Side-chain changes in a minibinder against arsenate reductase

The target, arsenate reductase from an unclassified Xanthomonadales bacterium: MRANDQPPVEMFGLEHCDTCKKARKWLATAGIAVRFSDYRQQPIAGEQLKAWGTELGWEALVNRSGTTWRNLLPQRQHPGTAAEYVLLVRENPSLLRRPILLVDGKVTLGFSHGLYEKLFA

The starting design, a 63-residue minibinder: QNQEEEDKEEFRALISLLIRLLIALRQAKNNGDYRMARELRKEIRRIIRRIRAVMRRMRRAKQ

The site was mostly helical. It combined the target's nonpolar L73, P74, A83 and L87 with polar Q75 and T81 and charged E47, K50, R76, E84 and E91. At the start, the binder's first helix ran from E6 and E9, near target E47 and K50, past target A83 and L87 to L21 and A24, beside target Q75. Its second helix faced target L73, P74, R76 and E91.

All structures and binding effects described here were computed, not measured. Each step mutated the reference, meaning the best design up to that point, and was compared with it.

1. E43H/R46Y improved predicted binding. On the second helix, binder E43 had formed a salt bridge with target R76 but also sat near the like-charged target E91. Histidine kept the contact with target L73 and both rested against and hydrogen-bonded to R76. Binder R46 had lacked a steady partner, whereas tyrosine lay against target E91. Less repulsion and more contact surface may both have helped, although their effects were not separated. The double mutant became the reference.

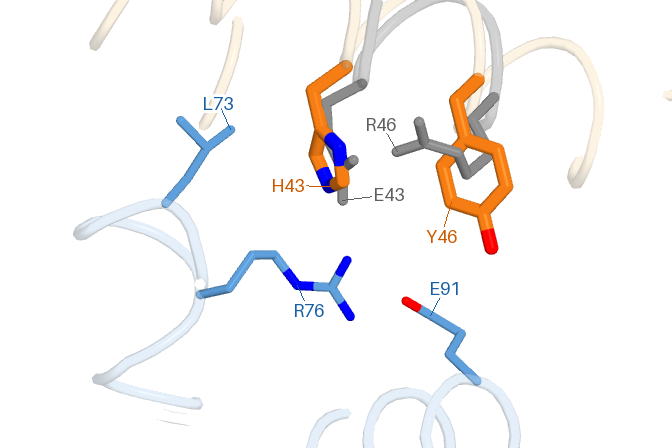
E43H/R46Y with target L73, R76 and E91, showing old side chains in gray, new ones in orange and target residues in blue. In every panel, a dashed line is a polar contact in that particular model; the text follows the consensus of the predictions, so the two can differ.

2. A13L left predicted binding about unchanged. This first-helix alanine lay against target A83 and L87, and leucine reached target E84 as well. Elsewhere, binder Y46 gained a hydrogen bond to target E91, while binder E6 and E10 lost contacts. The gains and losses may have cancelled, and alanine was retained.

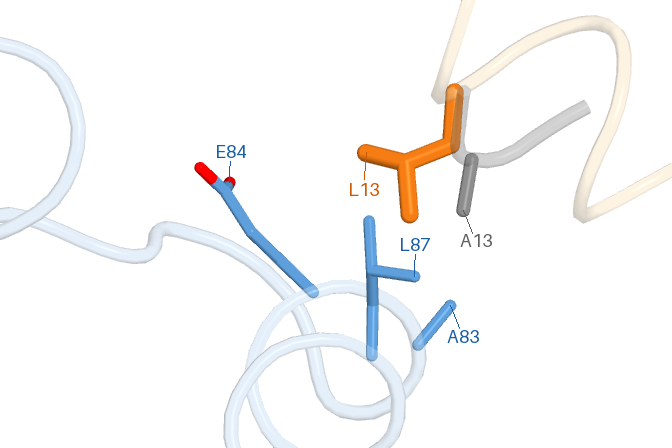
A13L beside target A83, E84 and L87.

3. E6K/E9Y was computed to be unfavorable. Binder E6 had hydrogen-bonded to the backbone of target G46 and paired with target R90, but lysine found no lasting partner. At position 9, tyrosine exchanged a salt bridge with target K50 for contact with target G46, A83 and V86. Binder E10 also left target L87. The new packing apparently did not make up for these losses, and the pair was dropped.

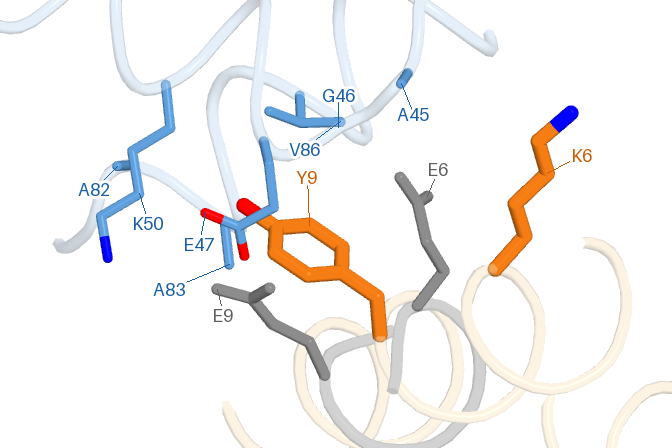
E6K/E9Y with target G46, E47, K50, A83 and V86.

4. With L40Q, the modelled interaction stayed about as strong. On the second helix, leucine had only grazed target L73 and Q75, while the glutamine amide hydrogen-bonded to Q75. However, binder E6 lost its links to target G46 and R90, and binder A13 lost contact with target L87. The added hydrogen bond brought no net gain, so the reference stood.

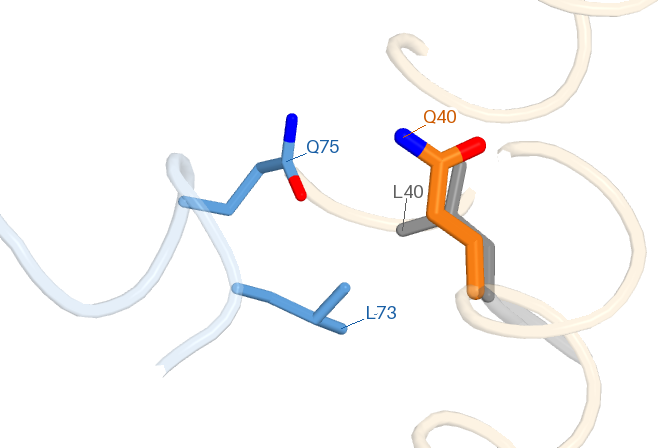
L40Q near target L73 and Q75.

5. L14Y/E39I performed much like the reference in silico. Tyrosine preserved the leucine's contact with target L87 and extended to hydrogen-bond with target E91. Isoleucine sat against target L73, a nonpolar neighbor that binder E39 had only brushed. Perhaps offsetting this, binder R50 lost its salt bridge to target E91 and binder M36 came away from target P74. Neither mutation was kept.

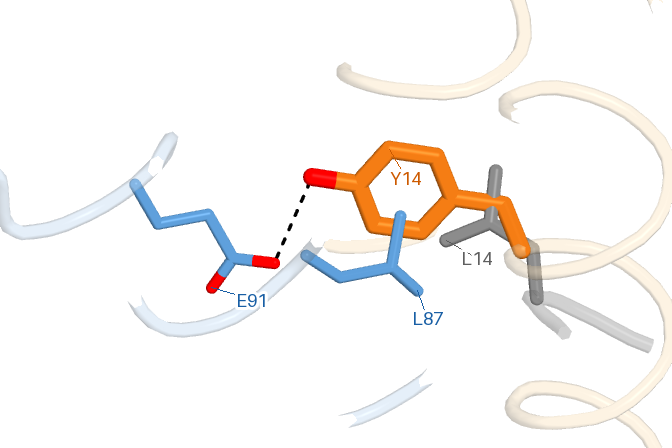
L14Y with target L87 and E91.

6. E6P/E10D/A24R/E39R reduced predicted binding. Proline gave up the bonds from binder E6 to target G46 and R90, and the shorter aspartate at position 10 scarcely reached target L87. Binder R24 lay against target Q75, as alanine had, while binder R39 met target L73 and hydrogen-bonded to the backbone of target N71. The losses early in the first helix plausibly outweighed these additions, and the set was discarded.

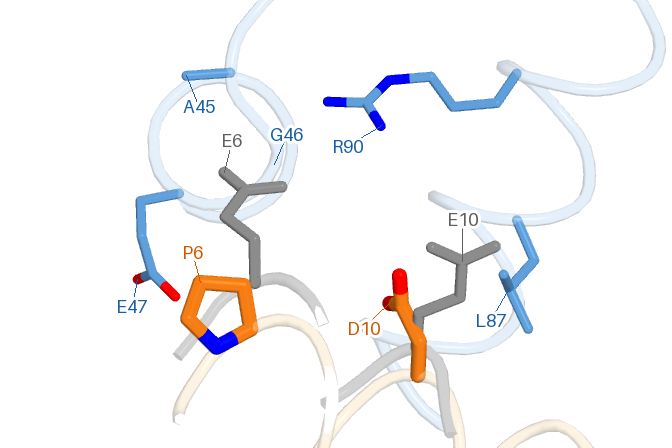
E6P/E10D with target A45, G46, E47, L87 and R90.

7. R20S/I47W made the design far less likely to bind, by the model. Binder R20 had tied the first helix to target E84 by a salt bridge and to the backbone of target Q75 by a hydrogen bond. Binder I47, on the second helix, had only skimmed target R76. The mutant could not be placed reliably on the target, so its contacts were unknown. Serine was probably too short to replace arginine, and tryptophan may have crowded its neighbors. The reference remained.

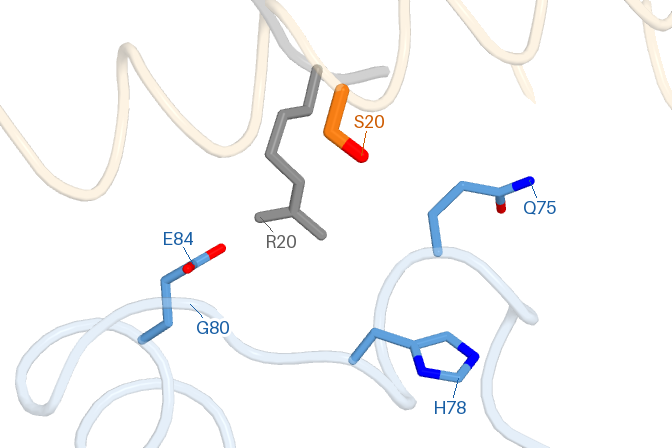
R20S with target Q75, H78, G80 and E84.

8. L17I outperformed the reference in silico. Leucine, midway along the first helix, had rested on target R76, and isoleucine contacted both R76 and E84. Binder A13 shifted from target L87 to E84, while binder E6 traded target G46 and R90 for a place beside the like-charged target E47. Isoleucine branches closer to the backbone, which may have fitted better against the hydrocarbon stems of target R76 and E84. This single mutation was carried forward.

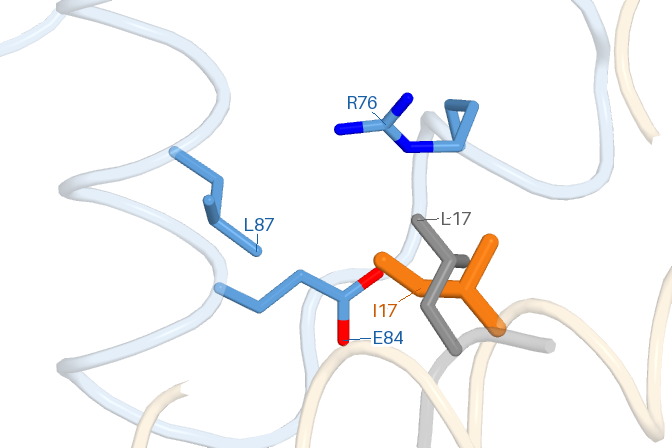
L17I beside target R76, E84 and L87.

9. The modelled interaction got much weaker with Q1E/E9K/I17N/I47V. No dependable bound arrangement emerged, leaving only the old contacts as clues. Binder E9 had paired with target K50, which lysine would be expected to repel. Polar asparagine replaced the isoleucine that had fitted against target R76 and E84. Binder Q1 and I47 had made little or no contact, so positions 9 and 17 were the likelier causes. None of the mutations was kept.

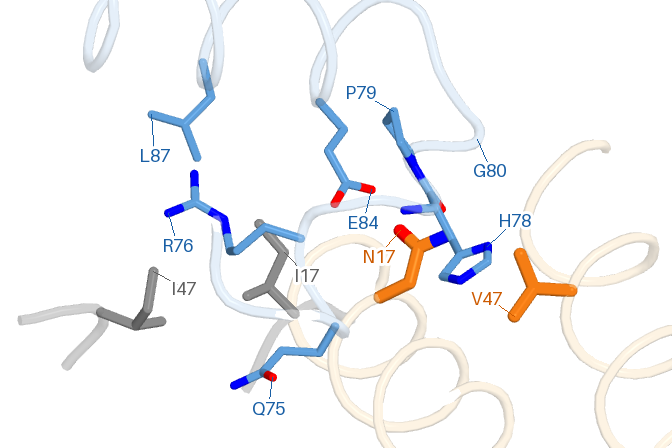
I17N/I47V with target residues including Q75, R76, E84 and L87.

10. N2T/E6N/A24G/R35K was computed to be favorable. Binder E6 had pressed a negative charge against target E47, whereas neutral asparagine hydrogen-bonded to both target E47 and K50. Glycine at position 24 largely withdrew from target Q75, binder positions 2 and 35 stayed out of steady contact, and binder L40 settled onto target L73. Replacing repulsion with hydrogen bonds was the most plausible explanation, though E6N was never tested alone. All four mutations entered the reference.

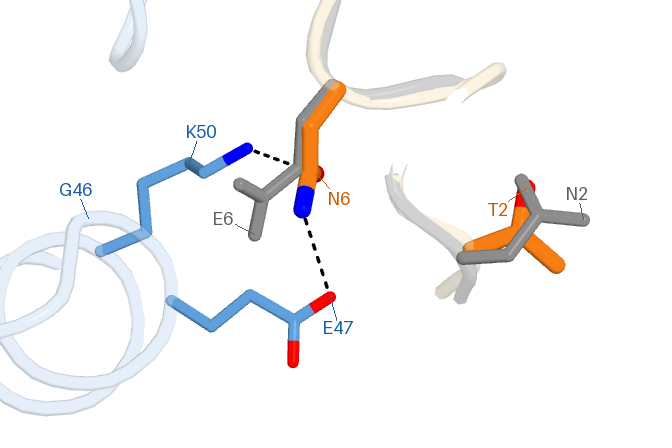
N2T/E6N with target G46, E47 and K50.

11. M36T was computed to be roughly neutral. The second-helix methionine now made only glancing contact with target L73 and P74, and threonine made none that lasted. There seemed to be little to lose at this edge of the interface, and methionine stayed.

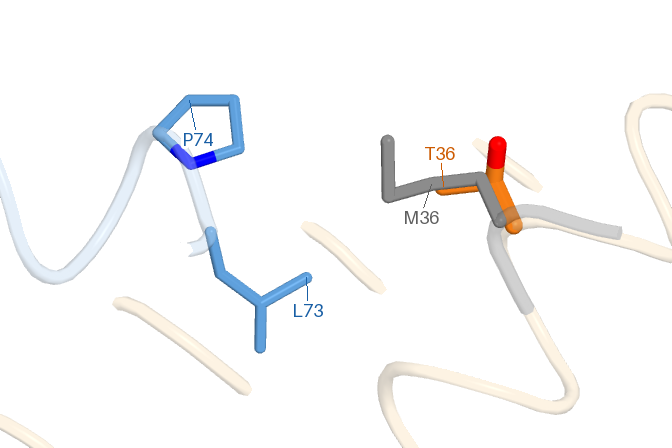
M36T near target L73 and P74.

12. E10M/A13Y sharply reduced predicted binding. Binder E10 had lain against target L87, but methionine only brushed target A83. At position 13, tyrosine kept alanine's contact with target A83 and lost that with E84. Binder L14 also separated from target L87. A bulky ring in such a close-fitting position may have propped the helix away, although either mutation could have contributed. Both were dropped.

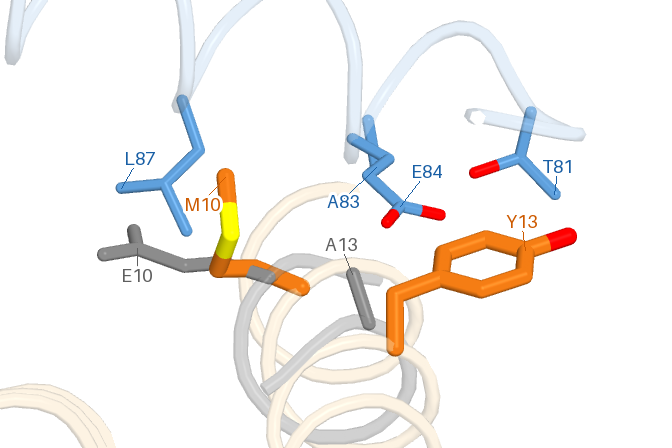
E10M/A13Y with target T81, A83, E84 and L87.

13. After K35R, which restored the starting residue, predicted binding was essentially unchanged. Neither basic side chain engaged the target steadily from this second-helix position. This suggested that R35K had contributed little in step 10. The reference kept lysine.

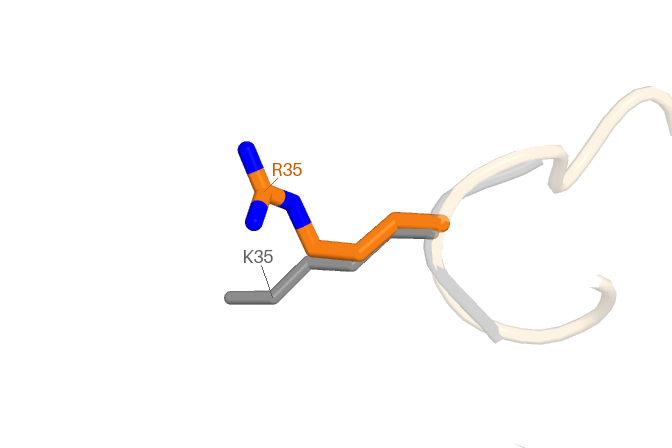
K35R, with no target residue near enough to be drawn.

14. E9K/L14V/M36Q/L40S underperformed in silico. Reversing the charge at binder position 9 removed the salt bridge to target K50. The smaller valine and serine hardly reached target L87 and L73, respectively, where the leucines had rested, and binder E10 lost L87 too. Binder position 36 remained peripheral. Lost charge pairing and thinner packing probably shared the blame, and the set was not retained.

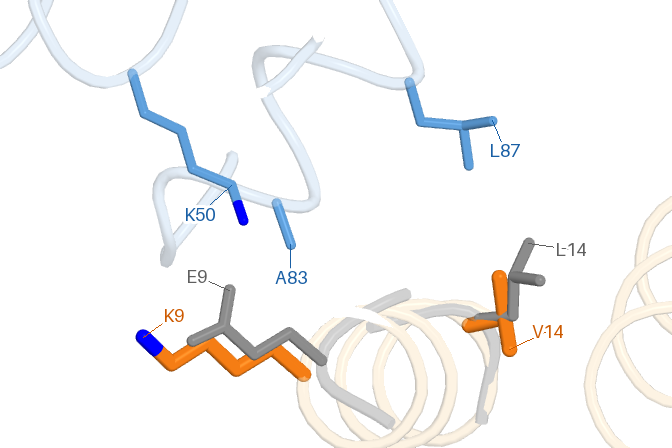
E9K/L14V with target K50, A83 and L87.

15. A13N/I17M/R20I/L40I was computed to be strongly unfavorable. Binder A13, I17 and R20 had all converged on target E84, while binder L40 had met target L73. The model gave no trustworthy placement for the mutant. Isoleucine could supply neither the salt bridge nor the side-chain hydrogen bond of R20, echoing step 7, but other mutations accompanied that loss both times. The reference was unchanged.

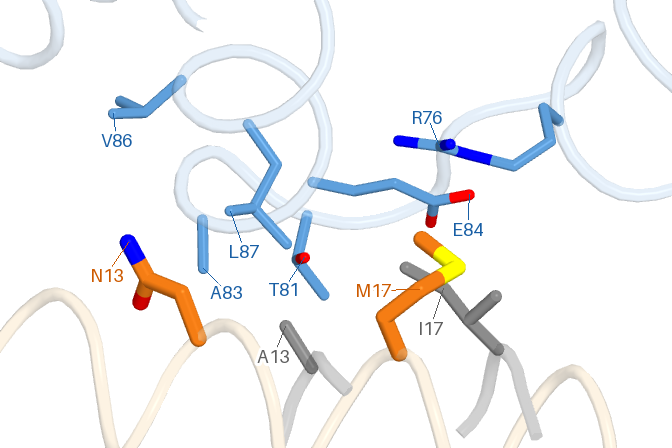
A13N/I17M with target R76, T81, A83, E84, V86 and L87.

16. N6R/L21E/E39F/Y46L left the design much less likely to bind, by the model. Arginine replaced the hydrogen bonds to target E47 and K50 with a salt bridge to E47. Glutamate stayed against target Q75, as binder L21 had, and phenylalanine made fuller contact with target L73. Leucine at position 46 lost the tyrosine's packing and hydrogen bond with target E91. That loss, or the cost of partly burying a charge at position 21, may have mattered, but the contacts did not single out a cause. The set was rejected.

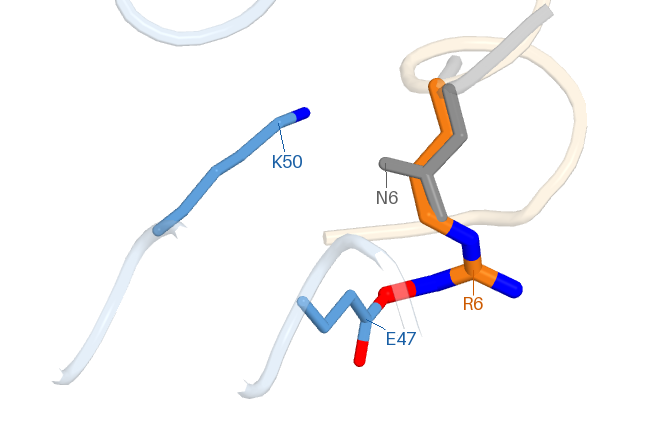
N6R beside target E47 and K50.

17. N6H roughly matched the reference in silico. Histidine reproduced asparagine's hydrogen bonds to target E47 and K50 and also leaned against E47. Both side chains can donate and accept hydrogen bonds, which probably made them interchangeable here. Asparagine was retained.

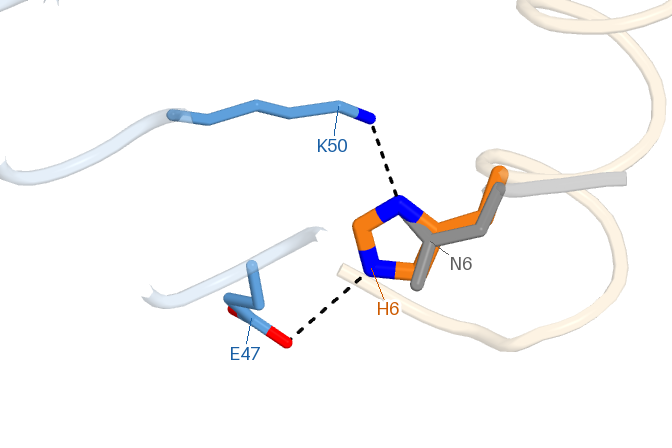
N6H beside target E47 and K50.

The best design overall came from step 10 and carried N2T/E6N/L17I/A24G/R35K/E43H/R46Y. Its predicted binding was far better than that of the starting design, and its interface was modelled with confidence.

The final sequence: QTQEENDKEEFRALISILIRLLIGLRQAKNNGDYKMARELRKHIRYIIRRIRAVMRRMRRAKQ

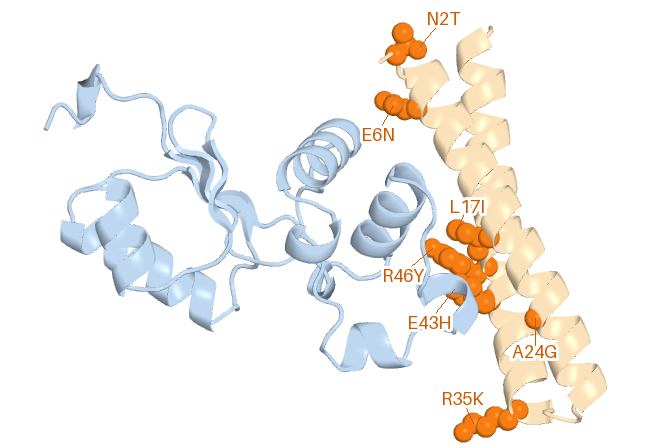
The final complex, with the target in pale blue, the binder in pale orange and side chains that differ from the start as orange spheres.

Against this target, the predictions favored a close-fitting first helix: small A13 against target A83 and E84, branched I17 against target R76 and E84, and long, positive R20 linking target E84 to the Q75 backbone. Binder E10 and L14 covered target L87, and binder L21 met target Q75. Near target E47 and K50, they favored a neutral hydrogen-bonding residue, asparagine or histidine, at binder position 6 and glutamate at position 9. On the second helix, they favored H43 against target L73 and R76 together with Y46 against target E91. Binder L40 contacted target L73, though glutamine was tolerated there in an earlier reference, and binder positions 35 and 36 also accepted changes.

The predictions argued against a bulky ring at binder position 13, a polar residue at 17, lysine at 9, shorter side chains at 10 and 14, and removal of R20 or Y46. Each of these warnings came from combined mutations, so each was less certain than the isolated preference for isoleucine over leucine at position 17.